# Side-chain swaps in a minibinder for a carbon monoxide dehydrogenase subunit

The target is the small subunit of an aerobic-type carbon monoxide dehydrogenase (CoxS/CutS family) from Actinomycetes.

Target sequence: MHDGHTACKTVVVNGIDHTIAASDARTLLDYLRDELHLTGAKHGCDRGECGACAVLVDGRAKPSCLTLTANIQGEVTTIEGLAEDITDIRAAFADLGAFQCGYCTPGQLVAAEACLRAGKADSDTSIRFEMQGNVCRCTGYSQIMAAITRVANERHRREHQ

Starting binder: GDDDEEDEEYEREYLRRRRRRVIERIKDLAEQLIRNLQNPYFTKSDKRRLIRFAQRQFRRQFRRLRRLERRLRQ

Predicted structure:
Amino acid sequence: MHDGHTACKTVVVNGIDHTIAASDARTLLDYLRDELHLTGAKHGCDRGECGACAVLVDGRAKPSCLTLTANIQGEVTTIEGLAEDITDIRAAFADLGAFQCGYCTPGQLVAAEACLRAGKADSDTSIRFEMQGNVCRCTGYSQIMAAITRVANERHRREHQ
Amino acid sequence: GDDDEEDEEYEREYLRRRRRRVIERIKDLAEQLIRNLQNPYFTKSDKRRLIRFAQRQFRRQFRRLRRLERRLRQ
Repeated sequence: MHDGHTACKTVVVNGIDHTIAASDARTLLDYLRDELHLTGAKHGCDRGECGACAVLVDGRAKPSCLTLTANIQGEVTTIEGLAEDITDIRAAFADLGAFQCGYCTPGQLVAAEACLRAGKADSDTSIRFEMQGNVCRCTGYSQIMAAITRVANERHRREHQ
Repeated sequence: GDDDEEDEEYEREYLRRRRRRVIERIKDLAEQLIRNLQNPYFTKSDKRRLIRFAQRQFRRQFRRLRRLERRLRQ
């Protein structure tokens, strides 16, 4: 039921409009997981360090565990909404052995896509900084950096054909 | 210098960037709290819950900041 204009807010998630109370006090992570059942974003450290909760807000990676739902002003994209956008990243991760832990992989893929969209995959230093916290203990930075570098080169080549 | 000195400076610069990111998160958390405490649709109970959340996160982020600063001083 629509309750008038000042009591509700629209949050766009994966291209779909959702109505929430203007006073929604949940974190974005809890809202995504518990109400929308989008469980690709994971609880990890719950303090913005590990990257397991990463989503995009207007194309930029944000820690959903530290983002309050009432403050969202852009489109939220979760790993579920990126499926076709990251086919090349998934392939590079598989080819180079960057897939080791299913729990950490969704946040890594989200952060990798954000890094590529921002044009920050131009050096190992930039990739490491943009991926900070999105490396699980079973996968080193070098496999992830190599995968992101490969995708950056492939996308650049396609754009200049 | 030798490779050890270059690796140490690389790691110190990486830690400085991480410190900046933690400081930015503390500022962002404070801004989010202020906006939500000024939200006229939040009940007193909602505001208390938001304050408890923010207090927990400030403690965590300041602890993390202190660890990073100790590592930078070594």

All structures and binding effects described here are computer predictions, not measurements.

## Trial 1: Q32Y

Gln32, in the binder's first helix, hydrogen-bonds to the target's Leu66 and Leu68 backbone and to Asn71, while packing against Leu68 and Asn71. With tyrosine here, the modelled interaction gets much weaker. No reliable pose emerges, probably because a bulky ring cannot reproduce the amide's hydrogen bonds.

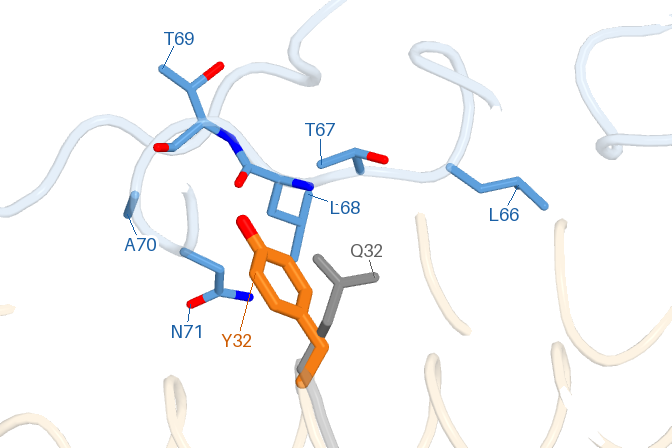
Q32Y laid onto the earlier pose near target Leu66, Leu68 and Asn71, with the old side chain gray, the new one orange and target residues blue. Only one of the repeated predictions is pictured each time, with dashes for its possible hydrogen bonds; only those that persist from model to model count as bonds in the text.

## Trial 2: Q32D

The same hydrogen-bonding glutamine becomes aspartate. This is expected to hurt badly, and the binder's placement becomes uncertain. Aspartate is shorter and charged, and its side chain cannot donate a hydrogen bond, which may make it a poor partner for backbone carbonyls.

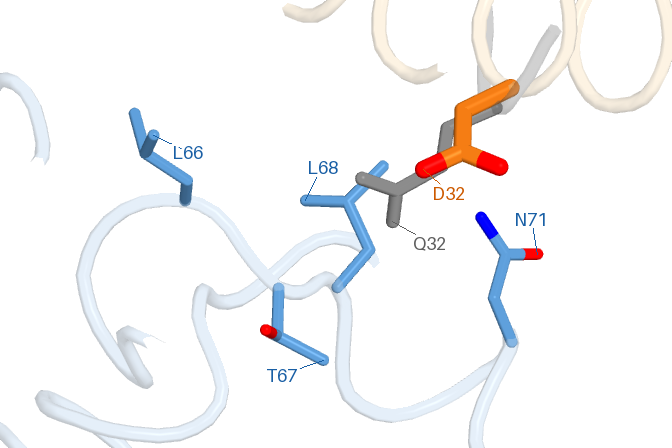
Q32D beside target Leu66, Thr67, Leu68 and Asn71.

## Trial 3: R25M+L50I+F53H

Binder Arg25, in the first helix, rests on target Leu66. In the second helix, Leu50 meets target Ala25 and Leu68, and Phe53 covers Thr27, Leu66 and Leu68. The swaps leave the modelled interaction far weaker, with no dependable pose. Polar histidine may suit this leucine patch poorly, but the three effects cannot be separated.

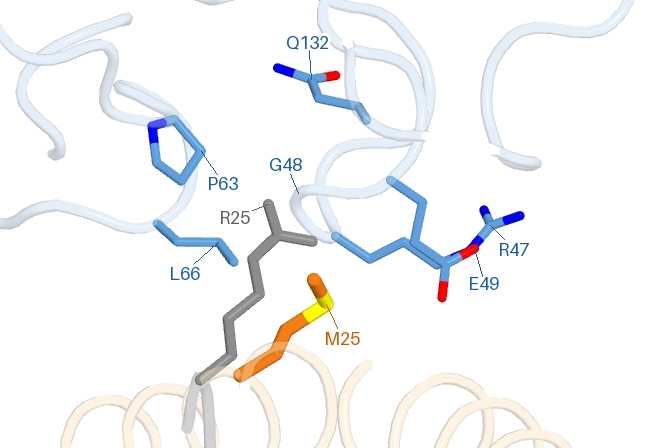
R25M among target Gly48, Glu49, Pro63 and Leu66.

## Trial 4: Q32N+Y41H+F42S

Alongside Gln32, two residues of the binder's loop change: Tyr41, which hydrogen-bonds to target Thr6, and Phe42, which lies against Ser23 and Asp24. The set is expected to hurt greatly. No convincing pose is found; a shortened amide and lost aromatic surface could each contribute.

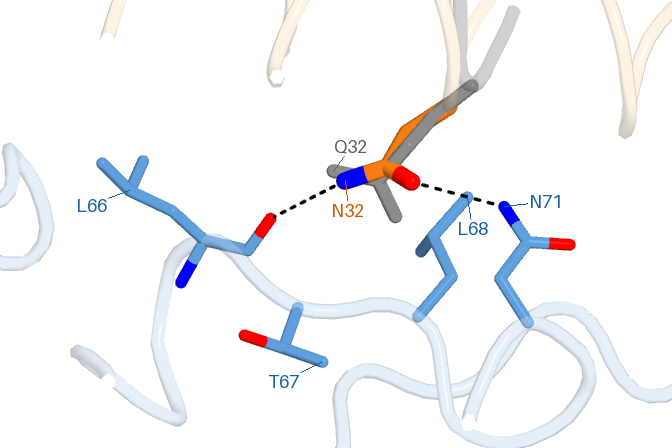
Q32N near target Leu66, Leu68 and Asn71.

## Trial 5: R18H+N36I+Q57A

In the binder's first helix, Arg18 grazes target Gln132, and Asn36 grazes Leu68, Ala70 and Asn71. Gln57, in the second, hydrogen-bonds to the target's Asp46 backbone and packs against Leu66. The modelled interaction gets weaker.

Ile36 and Arg35 gain contacts with target Leu68 and Asn71 respectively, but Ala57 hardly reaches Leu66. Binder Gln32 also loses packing, and Glu11 loses its salt bridge to target Arg128. Together, these losses apparently outweigh the gains.

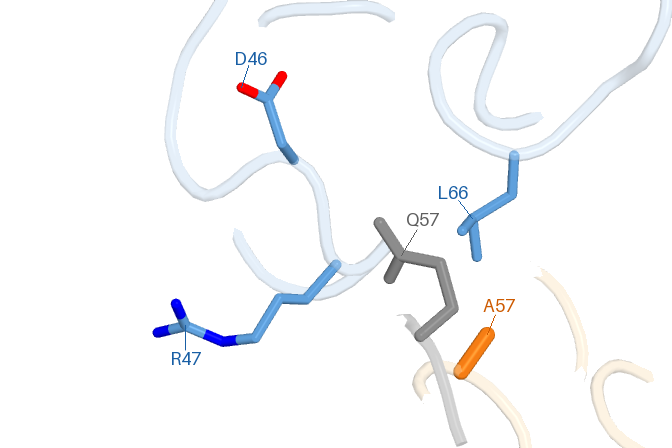
Q57A with target Asp46, Arg47 and Leu66.

## Trial 6: Y10M+R25K+Y41V

Binder Tyr10, early in the first helix, leans on target Thr125 and Arg128; Arg25 touches Leu66, and Tyr41 bonds to Thr6. A much weaker modelled interaction results. Met10 only brushes Thr125, Lys25 moves to target Gly48, and Val41 settles on Ala22 and Ser23. Binder Asn39 loses its hydrogen bond to the Ala22 backbone, so the cost may be spread over several sites.

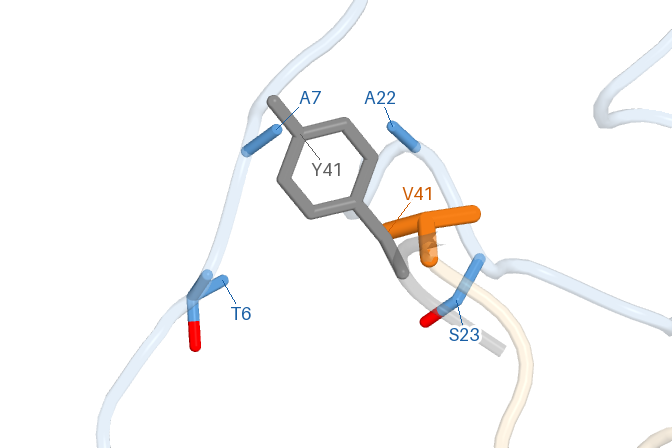
Y41V near target Thr6, Ala7, Ala22 and Ser23.

## Trial 7: Q61L

Gln61, in the binder's second helix, hydrogen-bonds to the backbone of target Arg47. Leucine is expected to hurt. It makes only glancing contact, the pose shifts, and binder Gln57 and Arg60 lose their bonds to the target's Asp46 backbone. The amide probably helps position this end of the helix.

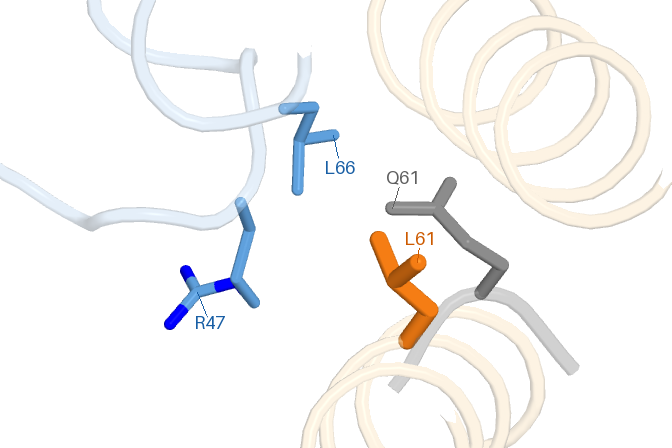
Q61L beside target Arg47 and Leu66.

## Trial 8: Y14P

Binder Tyr14, in the first helix, packs against target Arg128. With proline, the modelled interaction weakens sharply. Pro14 has no lasting target contact, and the salt bridge from binder Glu11 disappears. Proline lacks a backbone NH, so it may distort the helix as well as removing the ring.

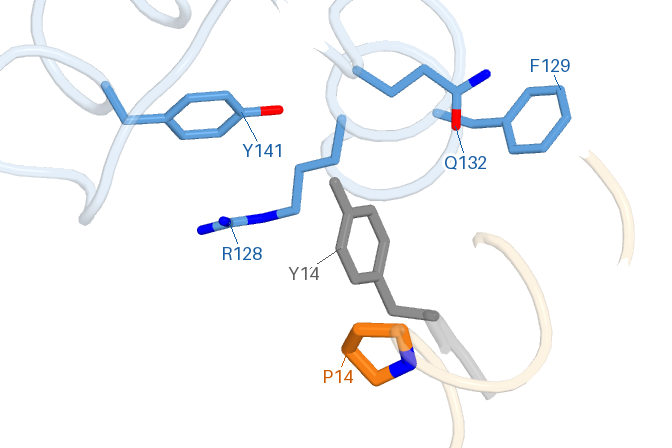
Y14P near target Arg128, Phe129 and Gln132.

## Trial 9: Q61N

This swap keeps the binder amide that bonds to target Arg47 but shortens its side chain by one carbon. It is expected to hurt severely, and no trustworthy pose remains. Taken with the leucine result, this suggests that position 61 needs both polarity and reach.

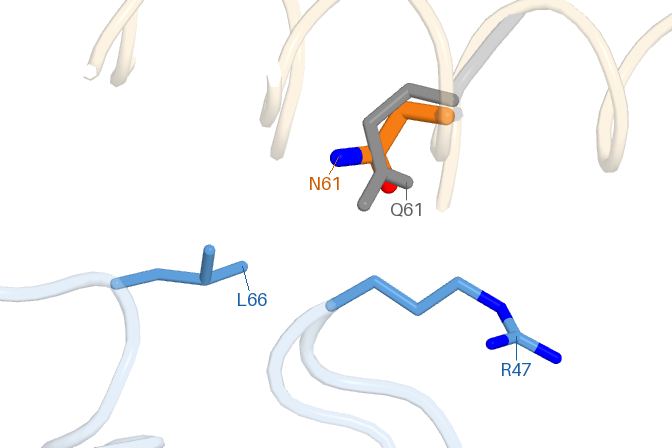
Q61N laid onto the earlier pose by target Arg47 and Leu66.

## Trial 10: F42W+L50F+F53M

Binder Phe42 lies on target Ser23 and Asp24, while Leu50 and Phe53 share target Leu68. All three stay hydrophobic, yet the modelled interaction gets far weaker. The pose is unresolved, leaving no contacts to explain why; shape may matter as well as hydrophobicity.

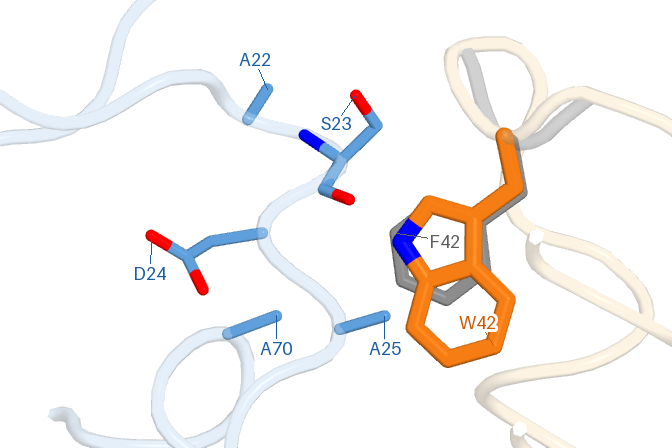
F42W laid onto the earlier pose near target Ser23, Asp24 and Ala70.

## Trial 11: R25L

Binder Arg25, which rests on target Leu66, now changes alone. The modelled interaction gets stronger, and this design becomes the incumbent, the best so far and the base for further swaps. Leu25 touches the same residue, so the contacts alone do not explain the gain. Plausibly, a compact, uncharged side chain fits against Leu66 better than a long, charged one.

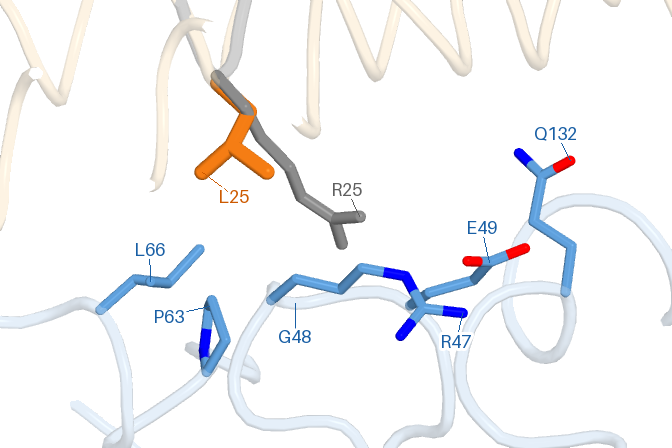
R25L among target Gly48, Glu49, Pro63 and Leu66.

## Trial 12: R18L+L50M+Q57M

In the incumbent, binder Arg18 skims target Glu49, Leu50 contacts Leu68, and Gln57 still meets Asp46 and Leu66. These swaps are expected to hurt a great deal. Leu18 skims target Phe129, Met50 touches Ala25 and Leu68, and Met57 lies on Arg47 and Leu66. The hydrogen bonds from binder positions 57 and 60 to target Asp46 vanish, and Arg60 approaches the like-charged target Arg47, which may contribute.

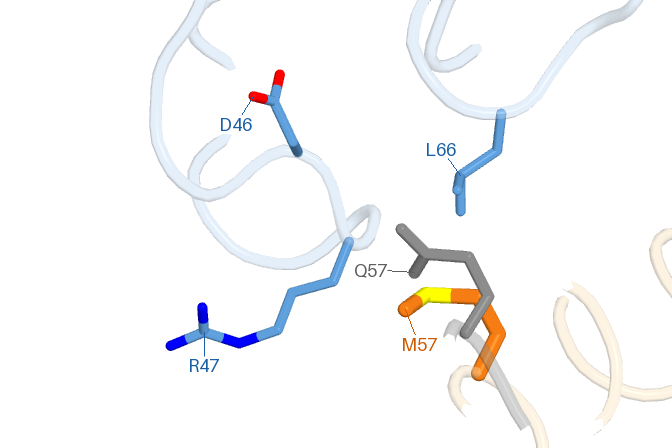
Q57M with target Asp46, Arg47 and Leu66.

## Trial 13: R35M+N36T+A54L

Binder Arg35 and Asn36, late in the first helix, make only marginal contact around target Asn71. Ala54, in the second helix, has no stable partner. The combination is expected to help and becomes the incumbent.

Met35 packs against target Asn71 and Gln73, Thr36 hydrogen-bonds to Asn71, and Leu54 reaches Leu68. Binder Asp28 also gains a salt bridge to target Lys62. Putting underused positions to work probably explains the gain, though no single swap can be credited. The Glu11 salt bridge and the bonds to target Asp46 are lost, so they appear dispensable here.

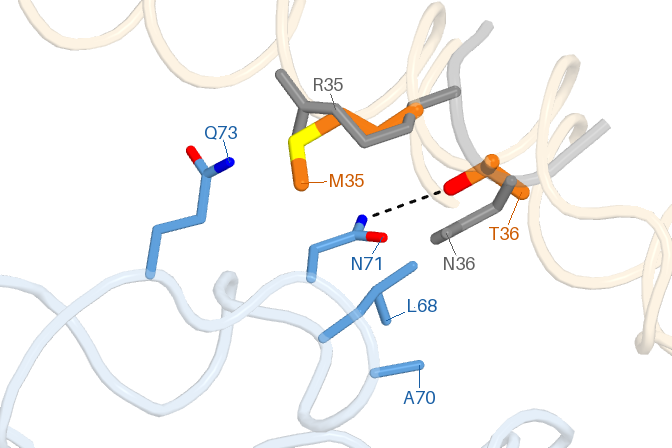
N36T and R35M near target Leu68, Ala70, Asn71 and Gln73.

## Trial 14: R17L

In the incumbent's first helix, Arg17 hydrogen-bonds to target Ser126 and packs against Phe129. Leucine leaves the modelled interaction essentially unchanged, and the incumbent stays. Leu17 contacts target Arg128 and Phe129, and its backbone bonds to Gln132, perhaps offsetting the lost hydrogen bond.

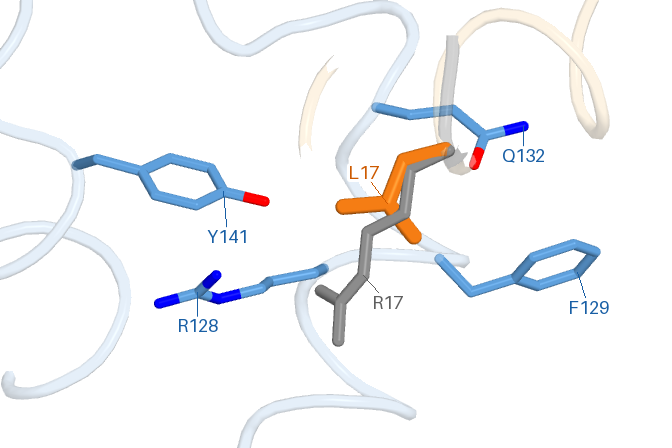
R17L near target Arg128, Phe129 and Gln132, with the old binder laid onto the new pose.

## Trial 15: R21Y

One helical turn along, binder Arg21 lies on target Phe129 and forms a salt bridge with Glu130. Tyrosine is expected neither to help nor to hurt, and is not kept. It bonds to the target's Gly48 backbone and packs against Gln132, apparently an even trade.

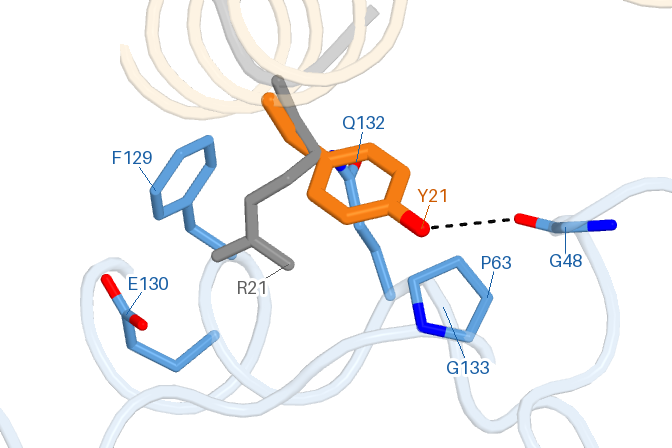
R21Y among target Gly48, Phe129, Glu130 and Gln132.

## Trial 16: F53W

Binder Phe53 now covers target Thr27 and Leu66. With tryptophan the modelled interaction holds about level, so phenylalanine stays. The larger ring also reaches Leu68, but may add little where binder Leu50 and Leu54 already pack.

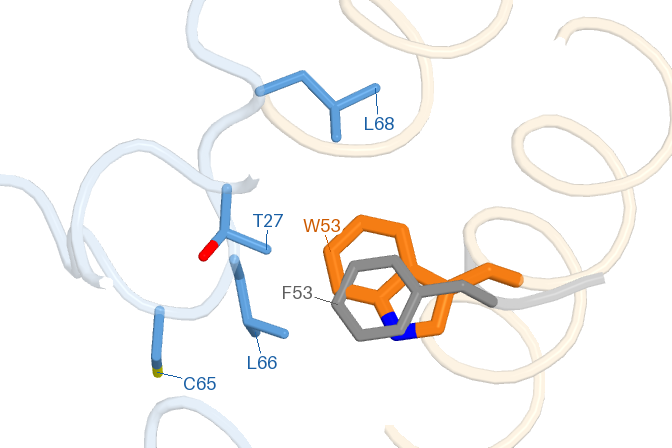
F53W beside target Thr27, Cys65, Leu66 and Leu68.

## Trial 17: R17L+R21K+Y41A

Binder Arg17 and Arg21 flank target Phe129, while Tyr41 now spreads over Gly4, Ala7, Ala22 and Ser23. The modelled interaction is about as strong after the swaps, and the incumbent stands. Leu17 and Lys21 still touch Phe129, and Ala41 keeps Ala22 and Ser23. The ring at 41 seems optional in this setting.

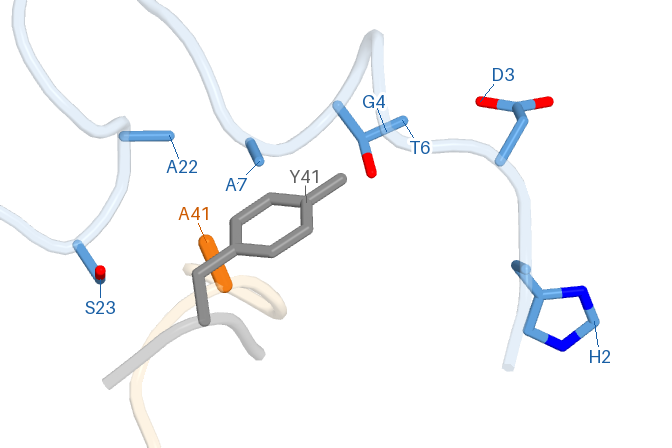
Y41A near target Gly4, Ala7, Ala22 and Ser23.

## Trial 18: D7E

Asp7, near the start of the binder's first helix, has no persistent target contact. Glutamate is expected to make no real difference and is not adopted. It finds no partner either, as might be expected when the same charge is kept away from the interface.

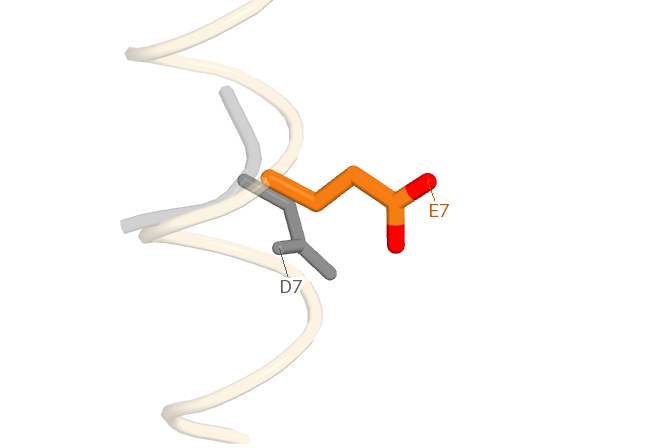
D7E with the old binder laid onto the new pose and no target residue close enough to draw.

## The final design and what the target wants

The best design comes from trial 13 and carries R25L+R35M+N36T+A54L. Its modelled interaction is much stronger than the starting binder's, and its interface is predicted with confidence.

Final binder: GDDDEEDEEYEREYLRRRRRRVIELIKDLAEQLIMTLQNPYFTKSDKRRLIRFLQRQFRRQFRRLRRLERRLRQ

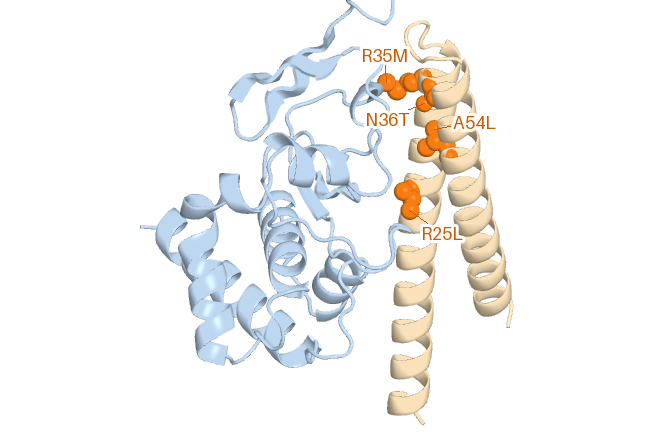
The final complex, with the target pale blue, the binder pale orange and side chains that differ from the start as orange spheres.

The predictions favor hydrophobic cover over target Leu66 and Leu68: leucines at binder positions 25, 50 and 54, and phenylalanine or tryptophan at 53. They also favor glutamine at binder positions 32 and 61, where its length and amide suit hydrogen bonding to the target's backbone. Near target Asn71, binder Met35 and Thr36 supply packing and a hydrogen bond, though they were tested only together with Leu54.

Binder positions 17 and 21, beside target Phe129, accept some variety, as does 41 in one combination. The predictions argue against shortening either glutamine, replacing Gln32 with a bulky ring or Gln61 with leucine, and putting proline in place of helical Tyr14.